Side-chain replacements in a minibinder against an acyl-CoA thioester hydrolase

The starting design was a 66-residue minibinder with three helices, set against a patch formed largely by loops of an acyl-CoA thioester hydrolase from Chitinophaga. All structures and binding outcomes described here were computed predictions, and none was measured in an experiment.

Target sequence: MIIKEPEALYTVRFSDCDPFGHLNNASYINYFMNAREDHLAATYNMHLKDYAVKGVGWVVAQHQISYLKPALVAEKVHIFSRVLEFSNNHILVEMWMTDEAKKKVKAFLWSKFVHIDLKTGKKAEHDEALLNLLGSIRVEHNGIDTFDQRVGAVLQSF

Starting binder sequence: SIEEVGARQRQAFDKYLSKGITDEQADDAFRKAYDKHKDEPDFYTPEGLEKFFAEFVKEIKKVYNQ

This is the structural model for those sequences.
Amino acid sequence: MIIKEPEALYTVRFSDCDPFGHLNNASYINYFMNAREDHLAATYNMHLKDYAVKGVGWVVAQHQISYLKPALVAEKVHIFSRVLEFSNNHILVEMWMTDEAKKKVKAFLWSKFVHIDLKTGKKAEHDEALLNLLGSIRVEHNGIDTFDQRVGAVLQSF
Amino acid sequence: SIEEVGARQRQAFDKYLSKGITDEQADDAFRKAYDKHKDEPDFYTPEGLEKFFAEFVKEIKKVYNQ
Repeated sequence: MIIKEPEALYTVRFSDCDPFGHLNNASYINYFMNAREDHLAATYNMHLKDYAVKGVGWVVAQHQISYLKPALVAEKVHIFSRVLEFSNNHILVEMWMTDEAKKKVKAFLWSKFVHIDLKTGKKAEHDEALLNLLGSIRVEHNGIDTFDQRVGAVLQSF
Repeated sequence: SIEEVGARQRQAFDKYLSKGITDEQADDAFRKAYDKHKDEPDFYTPEGLEKFFAEFVKEIKKVYNQ
């Protein structure tokens, strides 16, 4: 059985917070990006450095983020990720952050990754093995959903 | 200013880390100070932030002096 929604637990550090003890808004992106890389390695045995050796990688083309509740210094937060959509050259990853008890959603993120040839900086195409993996882990959703609709859907499950 | 208090918070944090307290102990001391002051009406003012900072220093000193 393949896991479609990998997760991990992280501690909010003082150095990532503003003077009032709230995780800085920019730091959320770093927490999410580190979490996605950890999820790929731990759940799918996907290590970004192995693709870089082959001369390919991904860059972020776009983030959309909603800040719903503050993450606090020393708080433990869960970060979840899943593949919402993909193509030959992009992956849309949906991610969210909760409190430790998984009772409150703190933030919600879409990240659009574009596959690139590292030598040229031009778009690259996902190989067949990667397209098969993406197809096996992509989550089903009904209809065309906007970012706000997806935030609403995740909030309703809490 | 808020920036000046933030710099002093970081200086205090770094000082006590160099003296051997753990990141977790320092984070927890800051959180205890936060929890004590977060609901005060003046928390988001320079005066409220100074009270929060003073409590943070008090809490981290307790951990260090144990």

On the binder's first helix, Gln9, Arg10 and Phe13 gathered around target Phe14. From the second helix, Glu24 and Asp27 formed salt bridges with target Arg13, while Phe30, Arg31 and Tyr34 covered a surface that included target His22, Leu72 and Val73. Binder Phe43 and Tyr44, in the following loop, joined Ile2 and the third helix's Leu49 and Phe52 around target Phe20. This design served as the current lead until a variant outperformed it.

The first variant, R31W, came out far behind in the prediction. Binder Arg31 had lain along target Leu72, Val73 and Ala74 and made a hydrogen bond to the Val73 backbone. With tryptophan there, the binder could not be placed reliably. A rigid indole probably could not follow the surface and reach the backbone as the flexible arginine had.

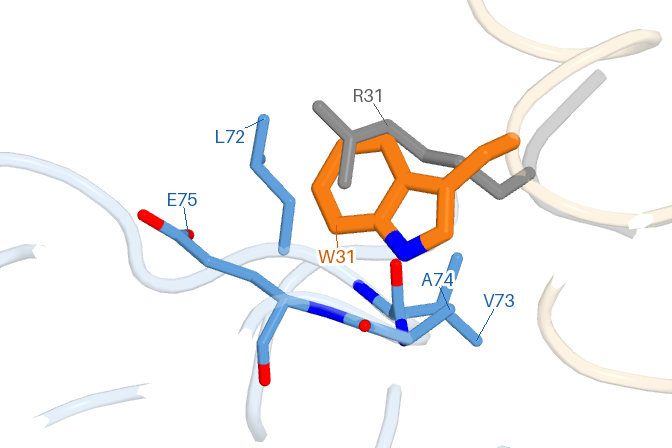
R31W, laid onto the earlier design's pose, with the old side chain in gray, the new one in orange and target Leu72, Val73, Ala74 and Glu75 in blue. These views use one predicted model apiece and draw its polar contacts as dashes; a bond that most other predictions lack is treated as absent in the text.

The replacement L49M, on the third helix, fell behind the current lead. Leucine had rested against target Pro19 and Phe20, whereas the methionine variant had no dependable binding arrangement. Both side chains are hydrophobic and similar in size, and the contacts did not explain the difference.

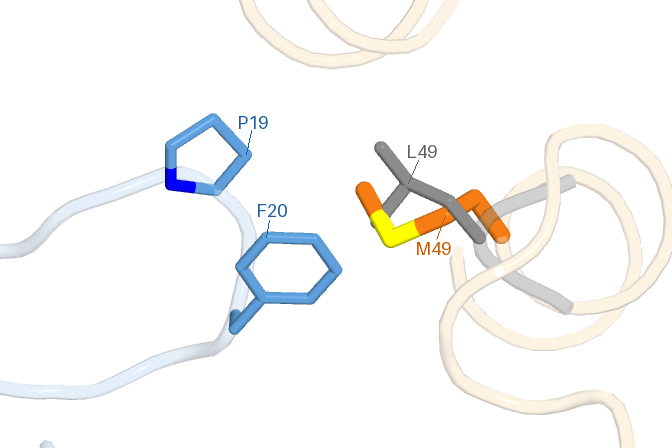
L49M beside target Pro19 and Phe20.

With Q9V, on the first helix, the design dropped far behind. Binder Gln9 had touched target Phe14 and Pro19 and hydrogen-bonded to the Pro19 backbone. Valine is shorter, has no polar group and is less favorable in a helix, any of which might explain why the modelled complex became uncertain.

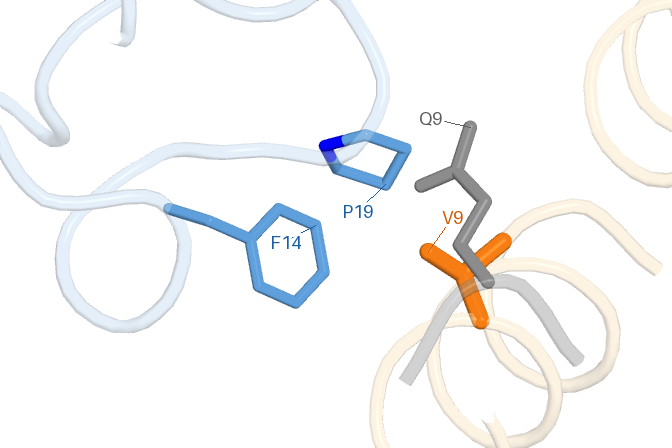
Q9V with target Phe14 and Pro19.

F52Q, on the third helix, came out ahead in the prediction and became the current lead. Binder Phe52 had pressed against target Phe20, while the glutamine only grazed target Pro19 and Phe20. These lighter contacts did not by themselves account for the gain, although a slimmer, polar side chain may have fitted more easily beside the loop's backbone.

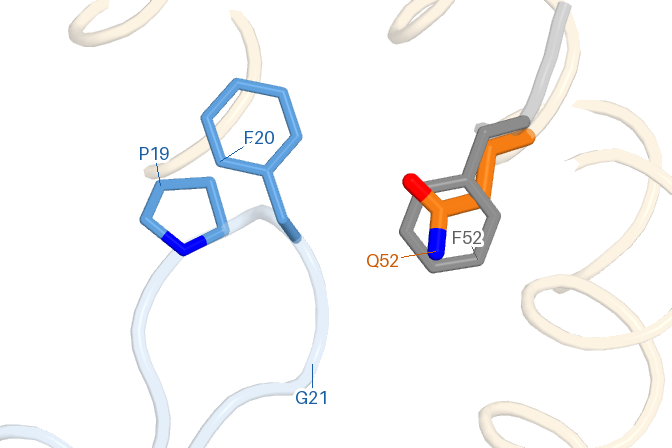
F52Q near target Pro19, Phe20 and Gly21.

Made on this new background, R31V finished far behind. The variant gave no trustworthy placement on the target. Valine probably could not span target Leu72 to Ala74, and its side chain could not supply arginine's hydrogen bond to the Val73 backbone. Together with the tryptophan result, this suggested that hydrophobic bulk, large or small, was no substitute for a long side chain with a polar tip.

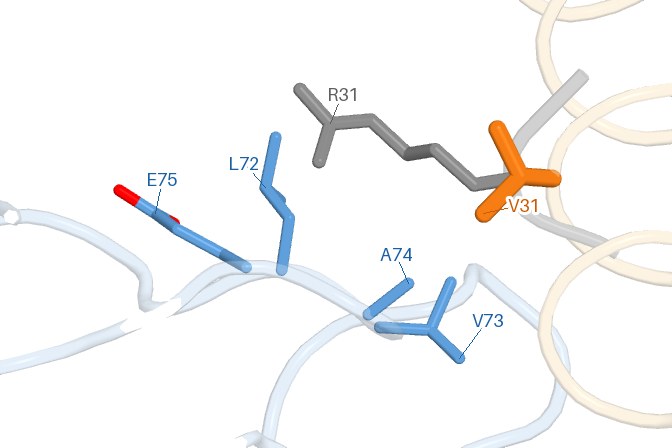
R31V alongside target Leu72, Val73, Ala74 and Glu75.

In the binder's loop, F43I left the design behind the current lead. Phenylalanine had sat against target Phe20, but isoleucine made only glancing contact. The shorter, branched side chain presumably gave up useful packing between aromatic rings.

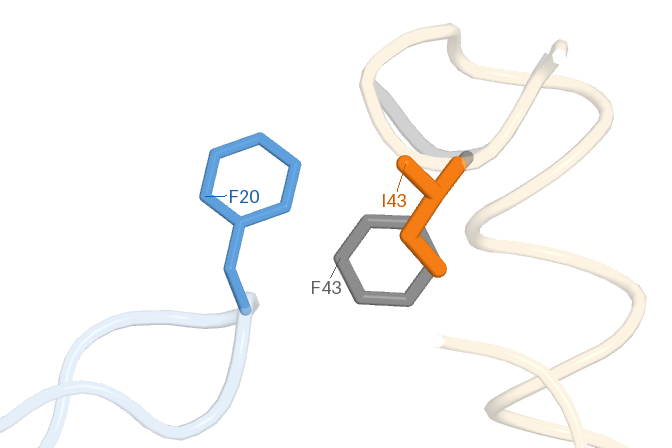
F43I next to target Phe20.

The prediction put D27Y, on the second helix, far behind. Binder Asp27 had contacted target Arg13 and Ala74, forming a salt bridge with the arginine and a hydrogen bond to the backbone of target Phe14. A compact carboxylate can serve a positive side chain and a backbone amide at once. Tyrosine removed the charge and added a large ring, a likely reason that no convincing complex emerged.

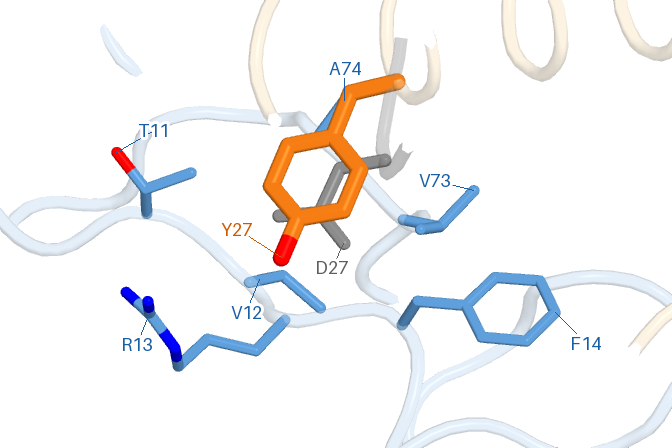
D27Y among target Thr11, Val12, Arg13, Phe14, Val73 and Ala74.

One helical turn away, D23E moved the design ahead, and the current lead now carried both Glu23 and Gln52. Binder Asp23 had made no consistent contact with the target, whereas glutamate lay against target Arg13. Its extra methylene group apparently supplied the necessary reach. The opposite charges may also have helped, although no salt bridge was seen between them.

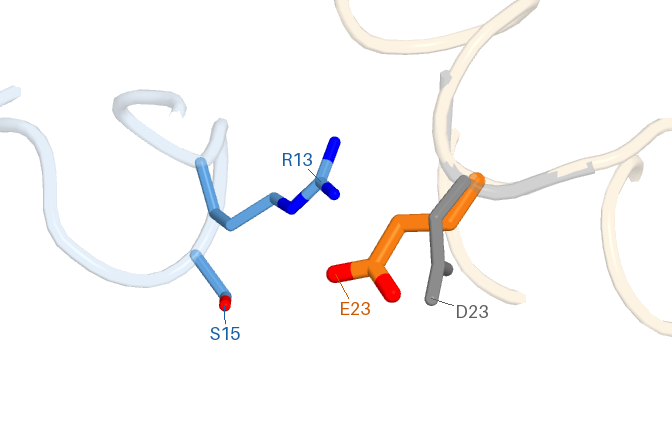
D23E with target Arg13 and Ser15.

D27Y was then repeated with Glu23 in place and again came out far behind. Without the aspartate's links to target Arg13 and the Phe14 backbone, the binder's position was once more uncertain. The nearby glutamate evidently could not take over that role.

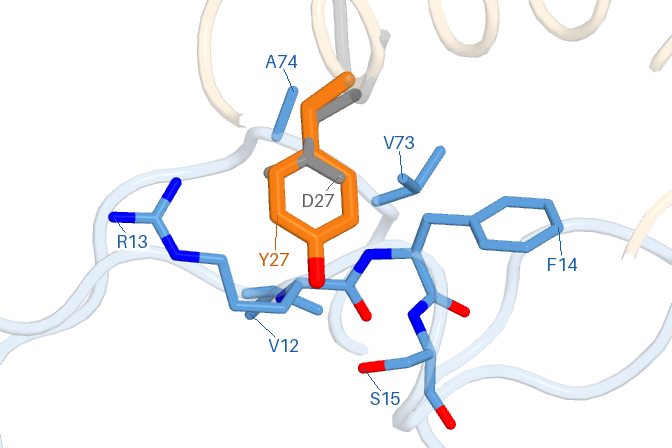
D27Y, superimposed on the earlier design's pose, with target Arg13, Phe14, Ser15 and Ala74 among the residues drawn.

The loop replacement Y44W trailed the current lead. Tryptophan touched target Phe20 and His22, just as tyrosine had, so the contacts offered no clear explanation. The larger ring had found no additional partner on the target.

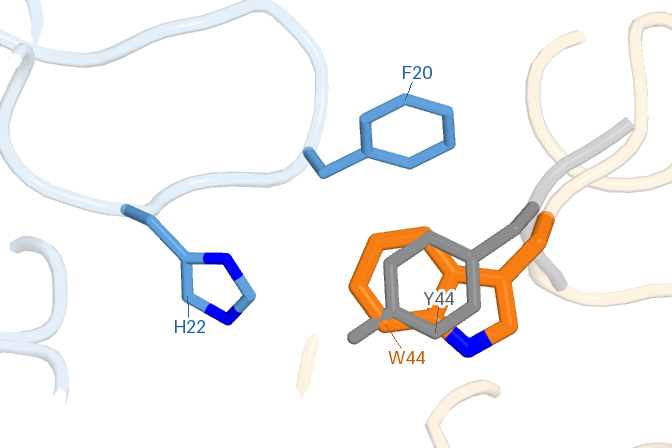
Y44W beside target Phe20 and His22.

Reversing a charge with E23R put the design behind in the prediction. Binder Glu23 had leaned on target Arg13, but arginine found no lasting contact. Since it was long enough to reach, repulsion between the positive side chains was a plausible cause.

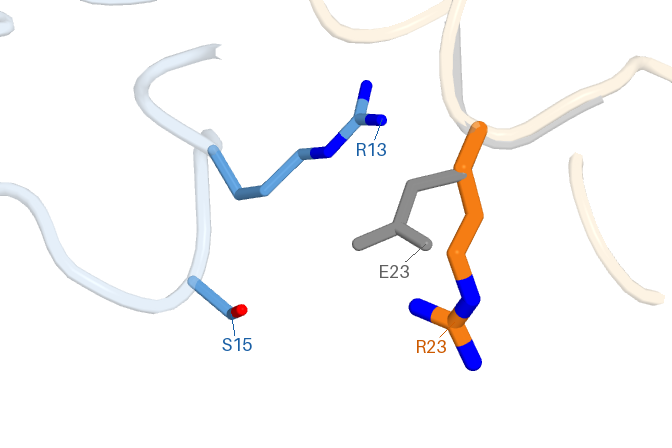
E23R near target Arg13 and Ser15.

L49Q came out about level with the current lead and was not carried forward. Glutamine kept leucine's contact with target Phe20 but lost the one with Pro19, while binder Gln52 gained a hydrogen bond to the target's Pro19 backbone. The loss and gain may have offset each other. Position 49 thus accepted a polar residue here, although methionine had done poorly when the binder still carried Phe52.

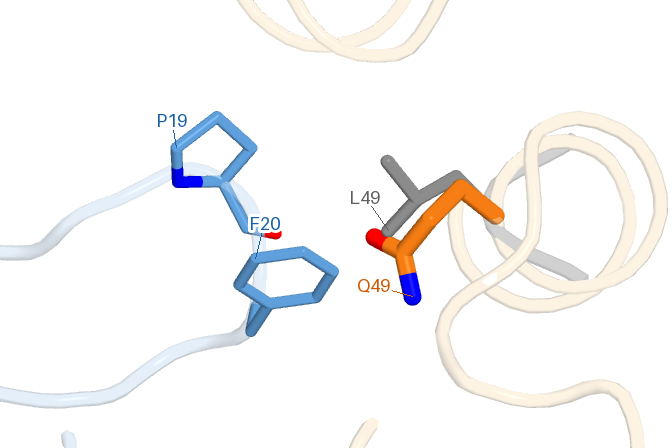
L49Q with target Pro19 and Phe20.

Another charge reversal, D27R, landed far behind. It put a positive side chain where aspartate had paired with target Arg13 and bonded to the Phe14 backbone, and the prediction settled on no reliable arrangement. As with tyrosine, losing the small carboxylate was the likely cause, perhaps compounded here by repulsion.

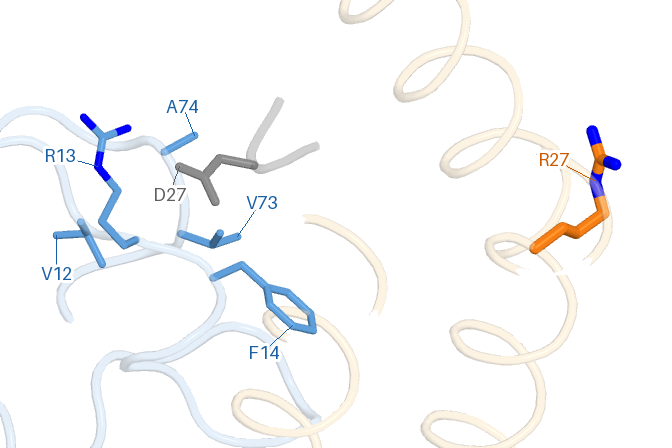
D27R, overlaid on the earlier design's pose, amid target Val12, Arg13, Phe14, Val73 and Ala74.

F43Y came out far ahead in the prediction and joined Glu23 and Gln52 in the current lead. Tyrosine preserved phenylalanine's contact with target Phe20 and added a hydrogen bond to that residue's backbone. Binder Gln52 also gained a hydrogen bond to the backbone of target Pro19. Backbone groups in a loop are often free to take outside partners, and the added hydroxyl probably exploited this while keeping the ring that isoleucine had lacked.

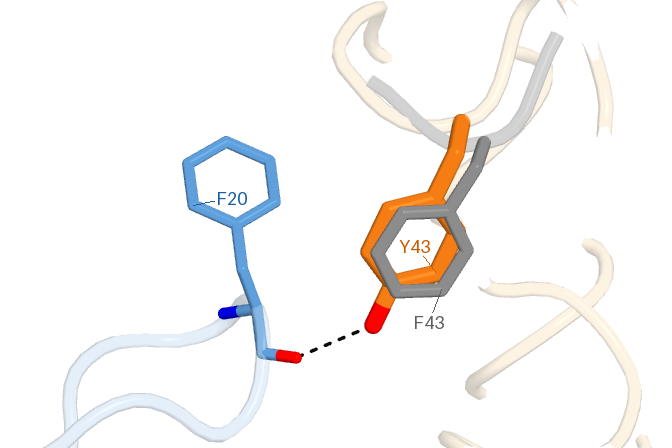
F43Y next to target Phe20.

With E23P, the design slipped behind. Glutamate's contact with target Arg13 disappeared, and proline made no regular contact of its own. Proline may also have disturbed the second helix, but the missing contact was what it shared with aspartate and arginine at this position.

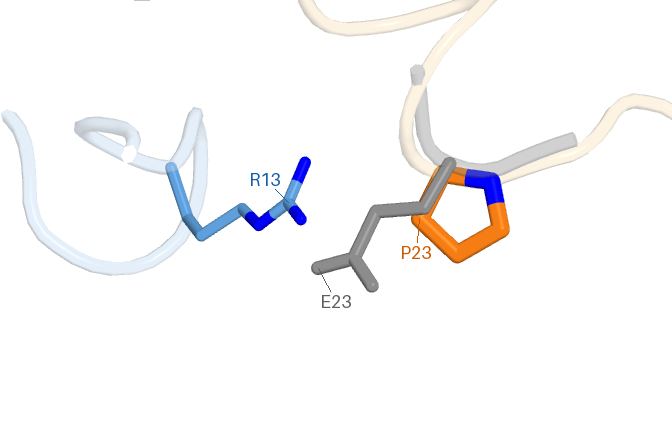
E23P and target Arg13.

Restoring the original residue through Q52F also placed the variant behind the current lead. Phenylalanine regained contact with target Phe20 but gave up the hydrogen bond to the Pro19 backbone, and elsewhere binder Glu23 lost touch with target Arg13. Glutamine had now been preferred in two backgrounds, which suggested that a polar group suited this spot better than another ring.

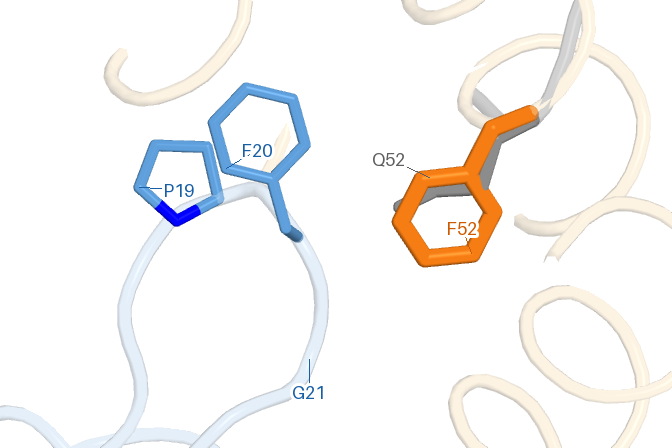
Q52F near target Pro19, Phe20 and Gly21.

Tested in the design containing Tyr43, D27Y again ended far behind, with no well-defined placement of the binder. The new hydrogen bonds at target Pro19 and Phe20 apparently could not compensate for losing the aspartate's interactions with target Arg13 and Phe14.

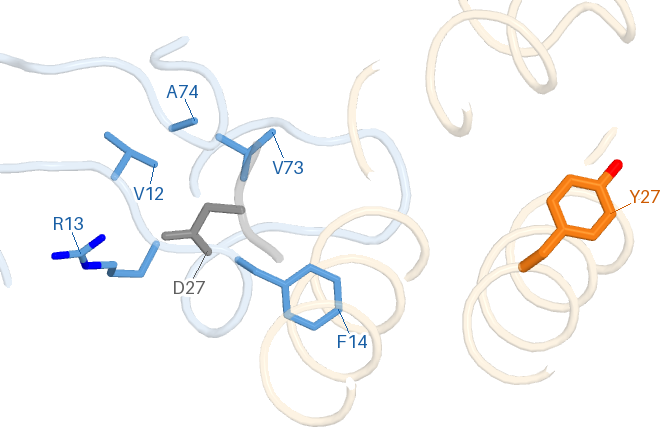
D27Y, set onto the earlier design's pose, with target Val12, Arg13, Phe14, Val73 and Ala74.

The best design overall combined D23E, F43Y and F52Q. It came out far ahead of the start in the prediction, and its interface was modelled with confidence. Some unchanged binder residues had also shifted their contacts: Phe56 now touched target Phe14, Glu24 no longer formed its salt bridge with target Arg13, and Arg10 had lost a hydrogen bond to the backbone of target Ser15.

Final binder sequence: SIEEVGARQRQAFDKYLSKGITEEQADDAFRKAYDKHKDEPDYYTPEGLEKQFAEFVKEIKKVYNQ

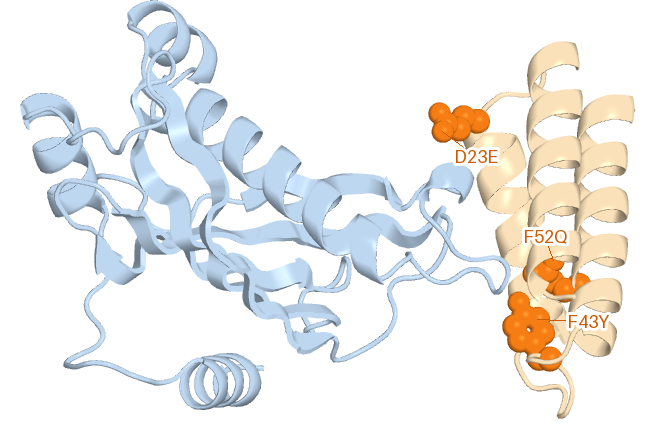
The whole final complex, with the target in pale blue, the binder in pale orange and the side chains changed by D23E, F43Y and F52Q as orange spheres.

The predictions favored a binder that surrounded target Phe14 and Phe20 with hydrophobic groups and made hydrogen bonds to the nearby backbone. Binder Phe13, Phe30 and Phe56 lined the first ring, and Ile2, Tyr43, Tyr44 and Leu49 the second. The most sensitive positions tested all bonded to the target backbone: Gln9 with its amide, Asp27 with its short acidic side chain, and Arg31 with its long reach and polar tip. The predictions also preferred glutamate at binder position 23, a ring bearing a hydroxyl at 43 and glutamine at 52, while 49 tolerated leucine or glutamine. They disfavored positive charges facing target Arg13, hydrophobic substitutes for the residues that bonded to the backbone, proline at 23, tryptophan at 44 and, in the one background tested, methionine at 49.